The target is a phage gp6-like head-tail connector protein from Salinisphaera. Its binding site is a mostly helical surface bordered by loops, and the binder is a 124-residue nanobody. All structures here are computed rather than measured, and every effect on binding is a prediction drawn from the modelled interface.

Target sequence: MAEIITAEEAKEHLRLDDDDTAWLTMALPPVRNAIVLWCGSESRLHDADGDLHECVRLAALVELSRQYIQREGPQQKNQVDWFMQGYSLGPGATALLQPLRKPTVA

Starting nanobody: QVQLVESGGGLVQAGGSLKVSCAASGRGVILWFMAWFRQAPGKEREFVSGIYRSGRTYYADSVKGRFTISRDNTKNTVSLQMDSLKPEDTAVYYCAAIAASPTGRGGLLLELYWGQGTQVTVSS

Modelled complex:
């Protein structure tokens, strides 16, 4: 199973430093799981050639940047427990992922 | 605060061509990625094409070979040249942009912005 994005790739794109690698490593699994659940399955994340859809990578980066801003706010929850606490993807990520979800009518 | 304004939509016959453009305005942000999405009546919004500030492009399978995205970083504009249009391409076309802005705590905040859309209608 290919990762959506590695911690090193996310660090580079978000202009974070080495001190943030541990946070990224902890934050990526719940973000990945939220993306898979939102799309419906892992297979929906890849195109016919087996490559990750670029909108999935973009959605992960957008969501990580949102979570990074909020990492030390009033949310005292452990990042790895986000889904047990009602975590859901933000509007930027879900808008990018819409093409990969089963059709719904607004 | 990024504002996106689309232009260039209209009515065209099948097999024809049309170019839509999107101009972005806003202070202090870099438009890291710009894209076109579209939404036909009764369907969900779908990705059409995107382009990074670097010039790297991506296309949905349904438009590859027919549509060409381009951007002008000095004017913060993105354009979509649509050739060999089919009735199935009829939709409201939305410009989208991911703006990257520095945070006060290091790192970048990536935010997605949308235009109001421009109608493209392809008649049989």
């Amino acid at each position: 199973m290919a990762e959506i994005i590695t911690a090193e790739e996310a660090k580079e794109h978000l202009r974070l430093d080495d001190d943030d690698t541990a946070w990224l490593t902890m934050a990526l699994p719940p973000v990945r799981n939220a993306i898979v659940l939102w799309c419906g399955s892992e297979s929906r994340l890849h195109d016919a050639d087996g490559d990750l859809h670029e909108c999935v990578r973009l959605a992960a980066l957008v969501e990580l940047s949102r979570q990074y801003i909020q990492r030390e706010g009033p949310q005292q929850k452990n990042q790895v427990d986000w889904f047990m606490q009602g975590y859901s993807l933000g509007p930027g990520a879900t808008a990018l992922l819409q093409p990969l979800r089963k059709p719904t009518v607004a | 605060q990024v504002q996106l304004v689309e232009s260039g939509g209209g009515l065209v016959q099948a097999g024809g061509s049309l170019k839509v453009s999107c101009a972005a305005s806003g202070r202090g942000v870099i438009l890291w990625f710009m894209a076109w999405f579209r939404q036909a009546p009764g369907k969900e919004r779908e990705f059409v094409s995107g382009i990074y500030r670097s010039g790297r492009t991506y296309y949905a399978d349904s438009v590859k070979g027919r549509f060409t995205i381009s951007r002008d970083n000095t004017k913060n504009t993105v354009s979509l040249q649509m050739d060999s249009l089919k009735p199935e391409d009829t939709a409201v076309y939305y410009c989208a942009a991911i703006a990257a802005s520095p945070t006060g705590r290091g790192g970048l905040l990536l935010e997605l912005y949308w235009g109001q859309g421009t109608q493209v209608t392809v008649s049989s």

Residues are numbered sequentially along each chain, without an antibody numbering scheme. In the starting model, the binder's CDR1 loop lies against target His13, Leu58 and Leu61, while CDR2 meets target Glu54 and Leu58. CDR3 covers the target helix from Leu58 to Ile69 and also reaches Leu14, Arg15, Gly92 and Leu96. The binder's framework adds contacts with target Cys55, Ala95, Gln98 and Pro99.

## Variant 1: G107L

Does binding to the target get worse or better with G107L?

Worse, most likely, so the starting design remains the running best. Gly107 in CDR3 only grazes target Leu14, Arg15 and Leu16, whereas leucine rests against target Leu16, Tyr68 and Ile69. Elsewhere, however, binder Thr103 loses target Ile69 and binder Phe47 loses target Cys55. The added bulk may make its own contacts at the expense of existing ones.

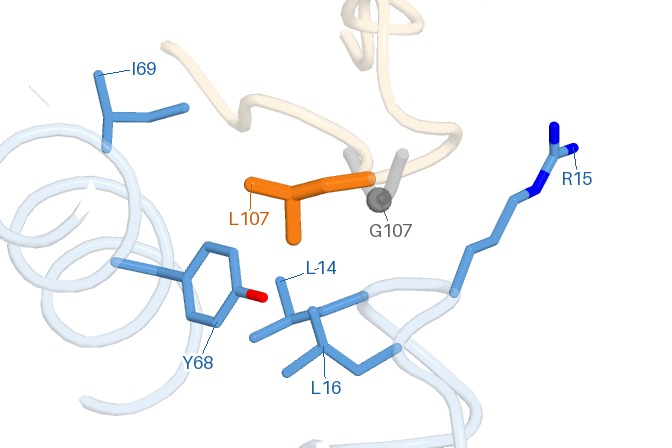
G107L beside target Leu14, Arg15, Leu16, Tyr68 and Ile69, with the old side chain in gray, the new one in orange and target residues in blue. Dashes in these pictures mark polar contacts in a single prediction; the text counts only contacts that most of the models share.

## Variant 2: S54D

Following S54D, how does the binder compare with the running best?

It is predicted to bind better, and S54D is carried forward. Neither serine nor aspartate at this CDR2 position makes a lasting contact with the target, so the contacts do not explain the gain.

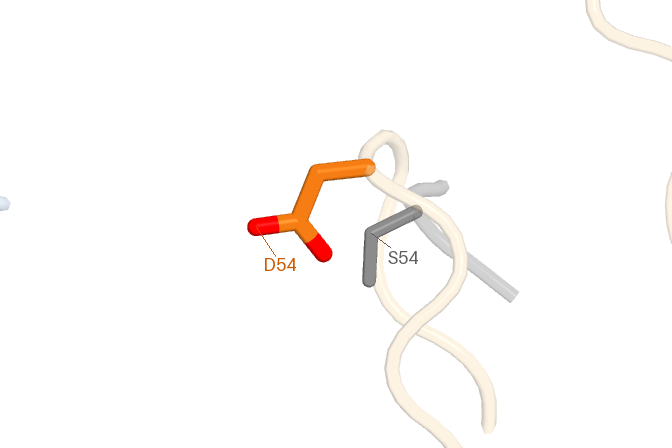
S54D, with no target residue near enough to be drawn.

## Variant 3: F33M and R105F

How do F33M and R105F affect the thermodynamic favourability of binding?

It is predicted to fall sharply, and neither is kept. In CDR1, Met33 touches target Leu58 as Phe33 does. In CDR3, Arg105 lies against target Glu72 and near the similarly charged target Arg71. Phenylalanine keeps the Glu72 contact but has no charge. Losing an attraction to the glutamate may cost more than escaping the arginine saves, or flexible methionine may cover Leu58 less well than a ring.

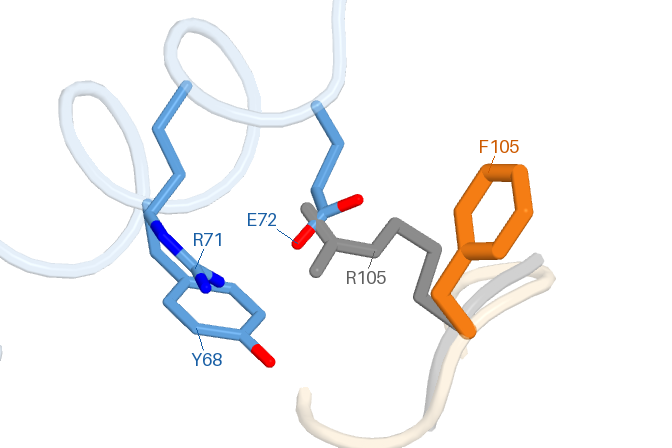
R105F with target Tyr68, Arg71 and Glu72.

## Variant 4: I30T, W32P and G107P

Judge the variant with I30T, W32P and G107P: does binding drop?

Yes, predicted binding drops steeply, and the running best stands. Binder position 30 has no stable contact either way. Trp32 in CDR1 spans target His13, Leu58 and Leu61, but proline reaches only Leu58. In CDR3, Pro107 settles against target Leu16 and Tyr68.

The nanobody also shifts, and its Phe37, Phe47 and Tyr52 lose target Pro99, Cys55 and Leu58, respectively. Proline restricts the backbone and could reshape either loop, though no single substitution can be blamed.

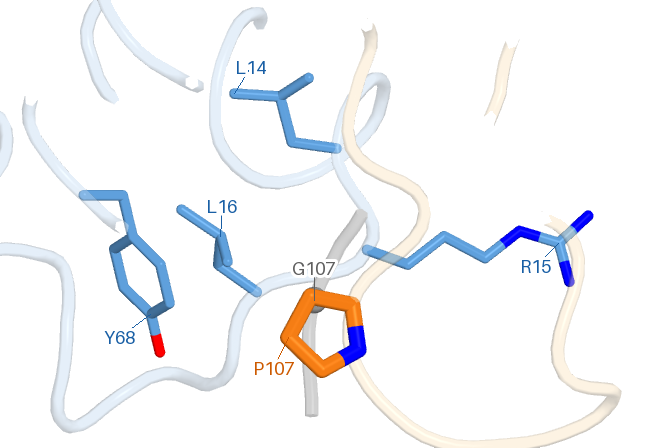
G107P with target Leu14, Arg15, Leu16 and Tyr68.

## Variant 5: W32P and D54S

With W32P and D54S, does binding to the target get worse or better?

It is predicted to get worse, so both are discarded. Pro32 holds none of the tryptophan's contacts with target His13, Leu58 and Leu61, a plausible cause. Yet D54S, still out of contact, undoes an earlier gain and may share the blame. Binder Asp61 no longer sits near the like charge of target Asp47, but any relief is insufficient.

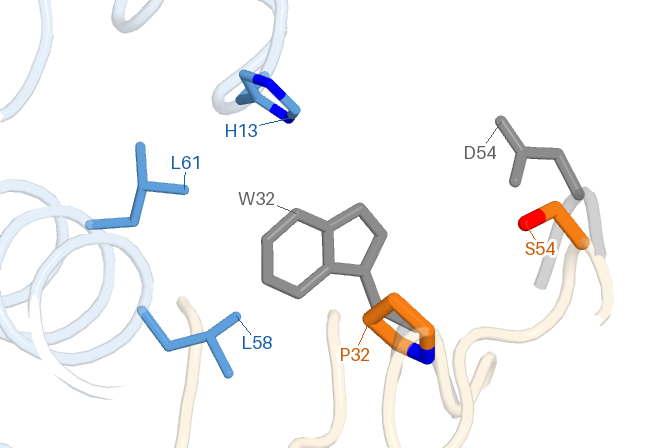
W32P and D54S with target His13, Leu58 and Leu61.

## Variant 6: Y58V and G104S

After Y58V and G104S, how does binding compare with that of the running best?

It is better in the model, and both substitutions are carried forward. Tyr58 in CDR2 hydrogen-bonds to target Glu54 in the starting design, but in the running best it simply leans on that residue, as the smaller valine also does. Position 104 in CDR3 makes no consistent contact as glycine or serine. The ring at 58 thus appears dispensable, although the contacts do not reveal which substitution helps.

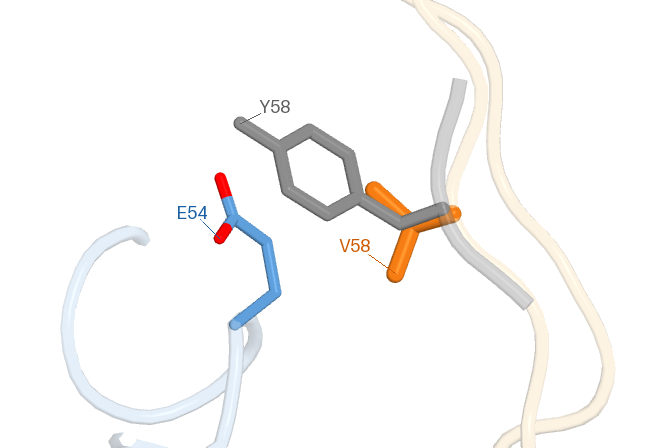
Y58V next to target Glu54.

## Variant 7: G106I

What does G106I do to the favourability of binding?

Computed favourability goes down a long way, so Gly106 stays. This CDR3 glycine lightly brushes target Tyr68. Isoleucine brushes target Arg15, Leu16 and Asp17 as well, without packing firmly, and binder Leu109 loses target Ser65. A branched side chain probably hinders a loop shape that glycine allows, disturbing a nearby contact.

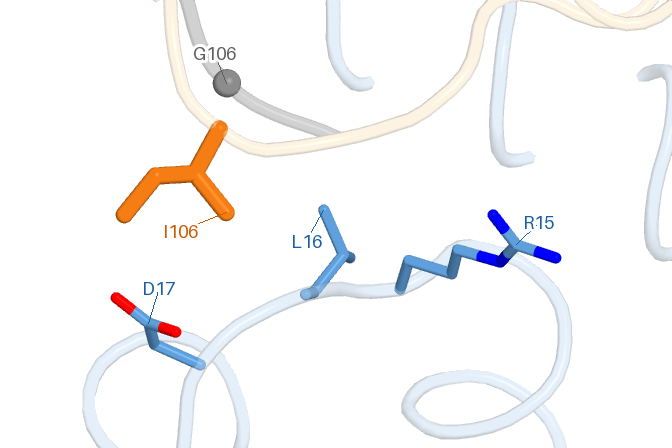
G106I with target Arg15, Leu16 and Asp17.

## Variant 8: G106D and L108V

Consider G106D with L108V: does binding fall?

Yes, it is expected to fall greatly, and the running best is unchanged. Asp106 finds no regular partner. Binder Leu108 lies against target Leu14 and Arg15, with a hydrogen bond between its backbone and that of Leu14. Valine instead meets target Leu16 and Tyr68 and makes a backbone hydrogen bond to target Ser65, which binder Leu109 again loses. This suggests a rearranged CDR3, which either substitution could cause.

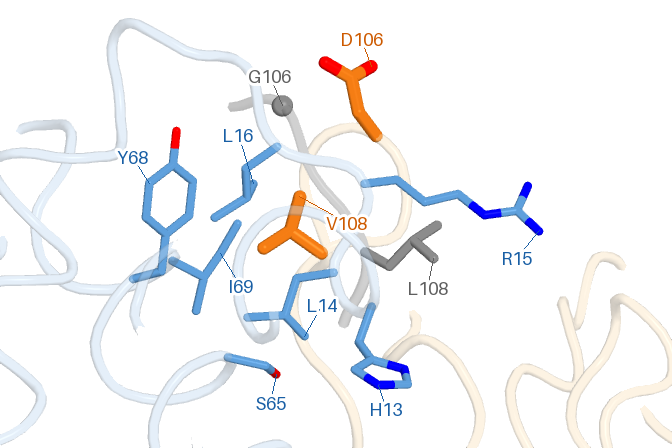
L108V and G106D with target His13, Leu14, Arg15, Leu16, Ser65, Tyr68 and Ile69.

## Variant 9: W32F, R56K and S101T

Can you tell whether binding gets worse or better with W32F, R56K and S101T?

Better, by prediction, and all three join the running best. Phe32 keeps target His13 and Leu61 while giving up Leu58, so a smaller aromatic ring seems sufficient for this patch. In CDR2, Lys56 makes glancing contact with the oppositely charged target Glu54, where arginine has no lasting contact. Position 101 in CDR3 stays off the interface. The credit belongs to the set as a whole.

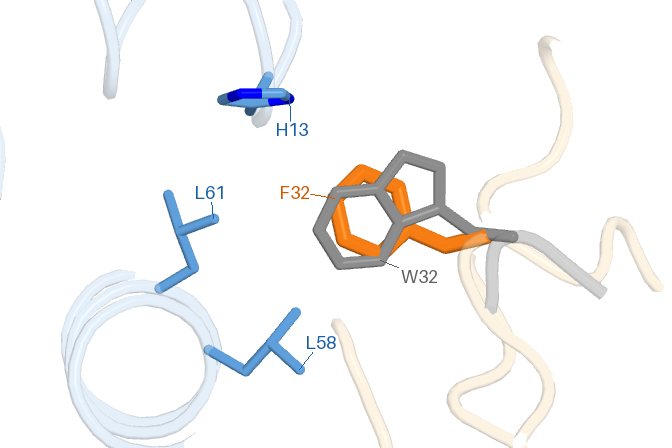
W32F with target His13, Leu58 and Leu61.

## Variant 10: V58Y and L108K

With V58Y and L108K, how does the binder measure up to the running best?

It is predicted to bind worse, and neither is retained. Tyr58 touches target Glu54 as valine does. Lys108 preserves both the backbone bond to target Leu14 and the packing against Leu14 and Arg15. The contacts therefore offer no clear cause. Lysine's positive charge may sit poorly beside the target arginine, and V58Y reverses part of an earlier favourable pair.

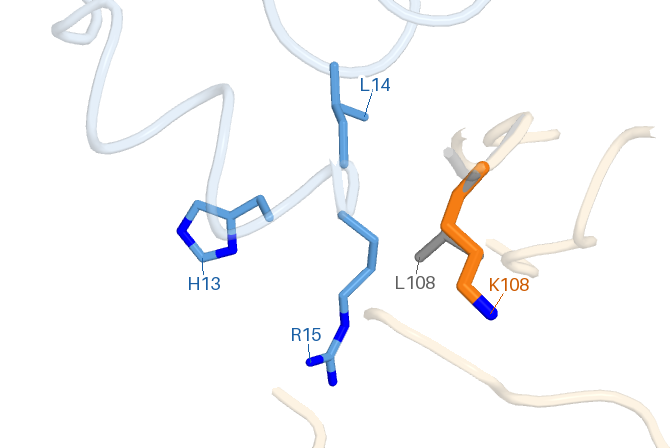
L108K with target His13, Leu14 and Arg15.

## Variant 11: F32N

How is the thermodynamic favourability of binding affected by F32N?

It declines steeply in the model, so Phe32 remains. The ring lies against target His13 and Leu61, whereas the short, polar asparagine sustains no contact. Because this substitution comes alone, it is the clearest evidence that binder position 32 benefits from a large hydrophobic side chain.

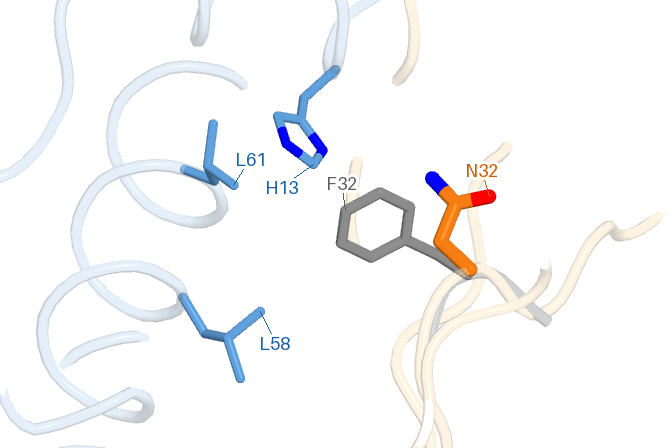
F32N with target His13, Leu58 and Leu61.

## Variant 12: L31I and F33Y

Judge L31I together with F33Y: does binding weaken?

Yes, predicted binding weakens, and both CDR1 substitutions are dropped. Position 31 has no regular target contact in either form. Tyr33 keeps target Leu58 and adds packing and a hydrogen bond with target Glu54. Meanwhile, binder Tyr52 stops packing against those residues and meets target His13, binder Phe47 gains target Glu54, and binder Leu109 loses target Ser65. The new hydroxyl may displace Tyr52, so the extra hydrogen bond could come at a net cost.

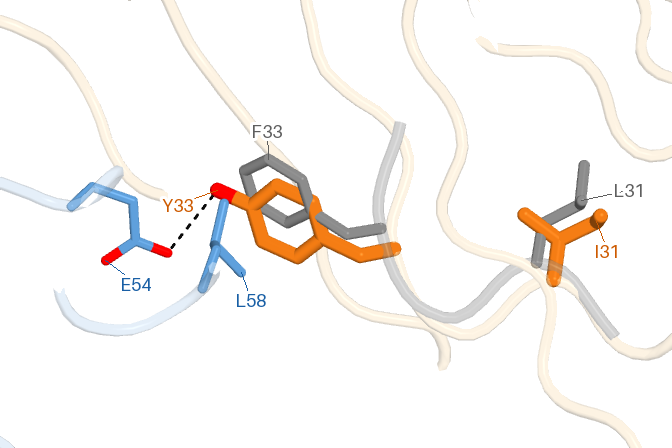
F33Y and L31I with target Glu54 and Leu58.

## Variant 13: Y52L, G106D and L110Q

Can you say whether binding to the target gets worse or better in the variant with Y52L, G106D and L110Q?

It is predicted to get much worse, and none of the three is kept. The model cannot place this variant reliably, so only the old contacts can be read. Binder Tyr52 hydrogen-bonds to target Glu54 and rests on Leu58, while binder Gly106 skims target Tyr68. Binder Leu110 nestles among target Leu14, Leu61, Val62 and Ser65, with a backbone hydrogen bond to Ser65. Polar glutamine probably suits that largely hydrophobic pocket poorly, but any of the three could contribute.

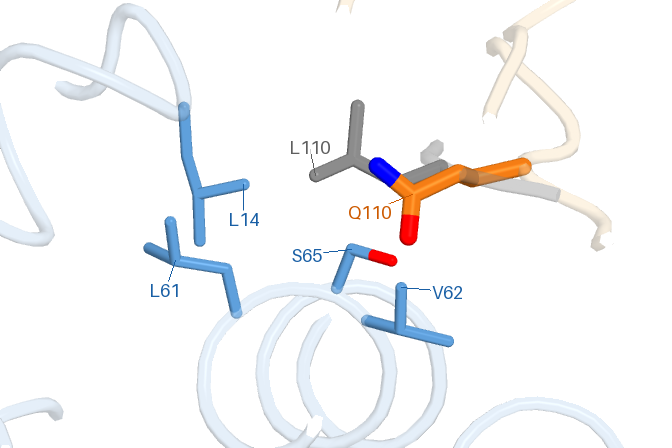
L110Q, overlaid on the earlier design's pose, with target Leu14, Leu61, Val62 and Ser65.

## Variant 14: L109Y and L112M

Following L109Y and L112M, how does the binder compare with the running best?

Its modelled binding is worse, so both CDR3 leucines stay. Tyr109 retains target Ser65 and Ile69 and adds Arg66. Met112 retains target Leu96 but loses Gly92, and binder Trp114 picks up target Ala95. The added contacts bring no net benefit, perhaps because leucine's shape fits better at one or both positions.

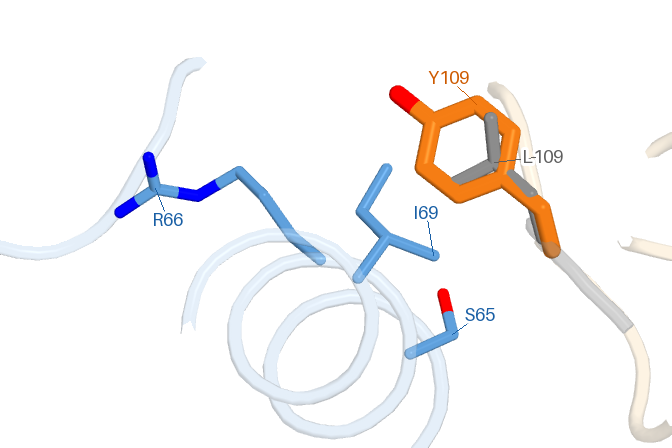
L109Y with target Ser65, Arg66 and Ile69.

## Variant 15: F32Y, T103Q and L110W

How does the favourability of binding respond to F32Y, T103Q and L110W?

It is computed to go down sharply, and the running best holds. Tyr32 trades packing against target His13 and Leu61 for a hydrogen bond to His13. Gln103 touches target Ile69 as threonine does. Trp110 keeps the leucine's contacts and extends to target His13.

In the framework, Phe37 loses target Cys55, Trp114 gains target Ala95, and Asp61 is no longer near target Asp47 and Asp49. An oversized residue at 110 or lost packing at 32 could be responsible, but the effects cannot be separated.

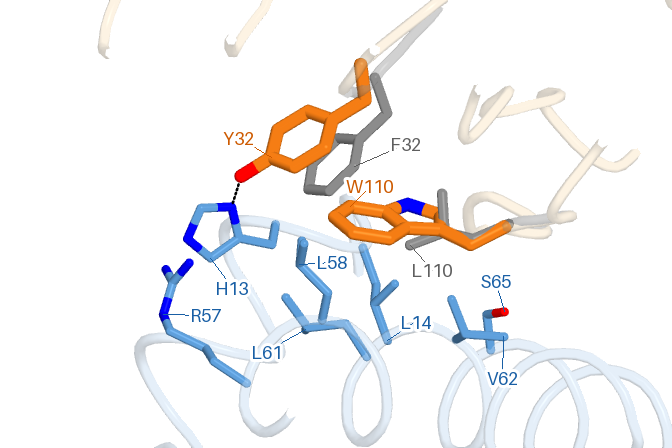
L110W and F32Y with target His13, Leu14, Arg57, Leu58, Leu61, Val62 and Ser65.

## Variant 16: Y52N

Assess Y52N: does binding to the target drop?

Yes, the predicted drop is large, and Tyr52 is retained. The variant has no dependable placement on the target. Asparagine can form hydrogen bonds, but it is probably too small to reach target Glu54 while covering Leu58 as tyrosine does. This lone substitution points to Tyr52 as an anchor in CDR2.

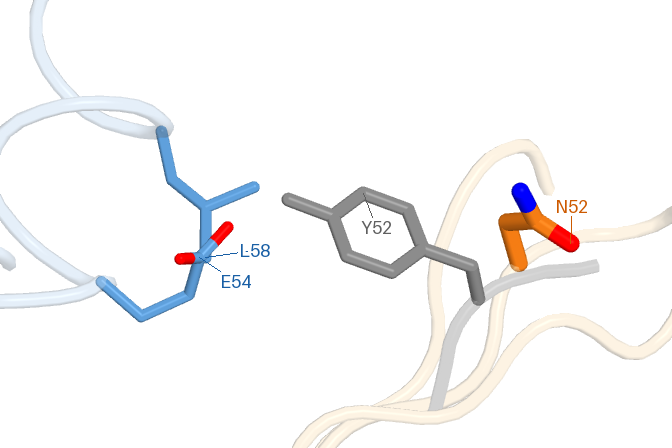
Y52N with target Glu54 and Leu58.

## Variant 17: Y52F, V58Y and L112E

Does binding get worse or better with Y52F, V58Y and L112E?

Far worse, according to the prediction, and none is adopted. The binder's position is too uncertain to assign new contacts. Phe52 lacks the hydroxyl that bonds to target Glu54, and Tyr58 restores bulk beside that same residue. Glu112 puts a charge where leucine meets the nonpolar target Gly92 and Leu96. Each is a plausible cost, but none is isolated.

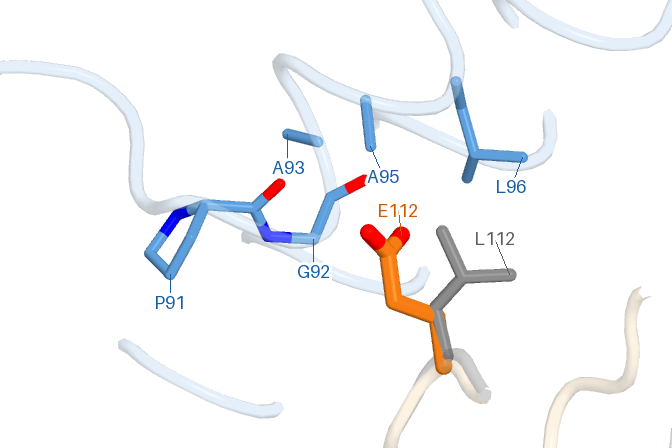
L112E, overlaid on the earlier design's pose, with target Pro91, Gly92, Ala93, Ala95 and Leu96.

## The best design

Variant 9 is the best overall. It carries W32F, S54D, R56K, Y58V, S101T and G104S, and is predicted to bind far better than the starting design, with a confidently modelled interface.

Its sequence: QVQLVESGGGLVQAGGSLKVSCAASGRGVILFFMAWFRQAPGKEREFVSGIYRDGKTVYADSVKGRFTISRDNTKNTVSLQMDSLKPEDTAVYYCAAIAATPTSRGGLLLELYWGQGTQVTVSS

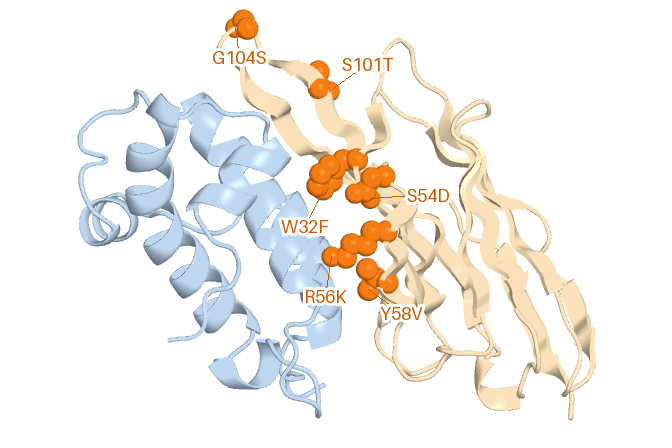
The whole final complex, with the target in pale blue, the binder in pale orange and side chains that differ from the start as orange spheres.

## What this target wants

The predictions favour a hydrophobic aromatic ring at binder position 32, against target His13 and Leu61, and a tyrosine at 52 that bonds to target Glu54 while covering Leu58. They also favour glycine at binder positions 106 and 107, probably to preserve the shape of CDR3, and aspartate over serine at 54, for no evident contact reason. Single substitutions support each of these.

With less certainty, since the evidence comes from combinations, they favour leucines along CDR3: Leu108 at target Leu14 and Arg15, Leu109 at Ser65 and Ile69, Leu110 in the pocket around Leu61 and Val62, and Leu112 at Gly92 and Leu96. The best design also has Phe33 on target Leu58, a compact Val58 beside target Glu54, and Arg105 in a salt bridge with target Glu72.

The predictions argue against proline or a small polar residue at 32, replacing Tyr52, adding bulk at 106 or 107, and introducing charge, polarity or large rings among those CDR3 leucines. Several variants gain contacts yet lose predicted binding, so a new contact should always be weighed against the packing it displaces.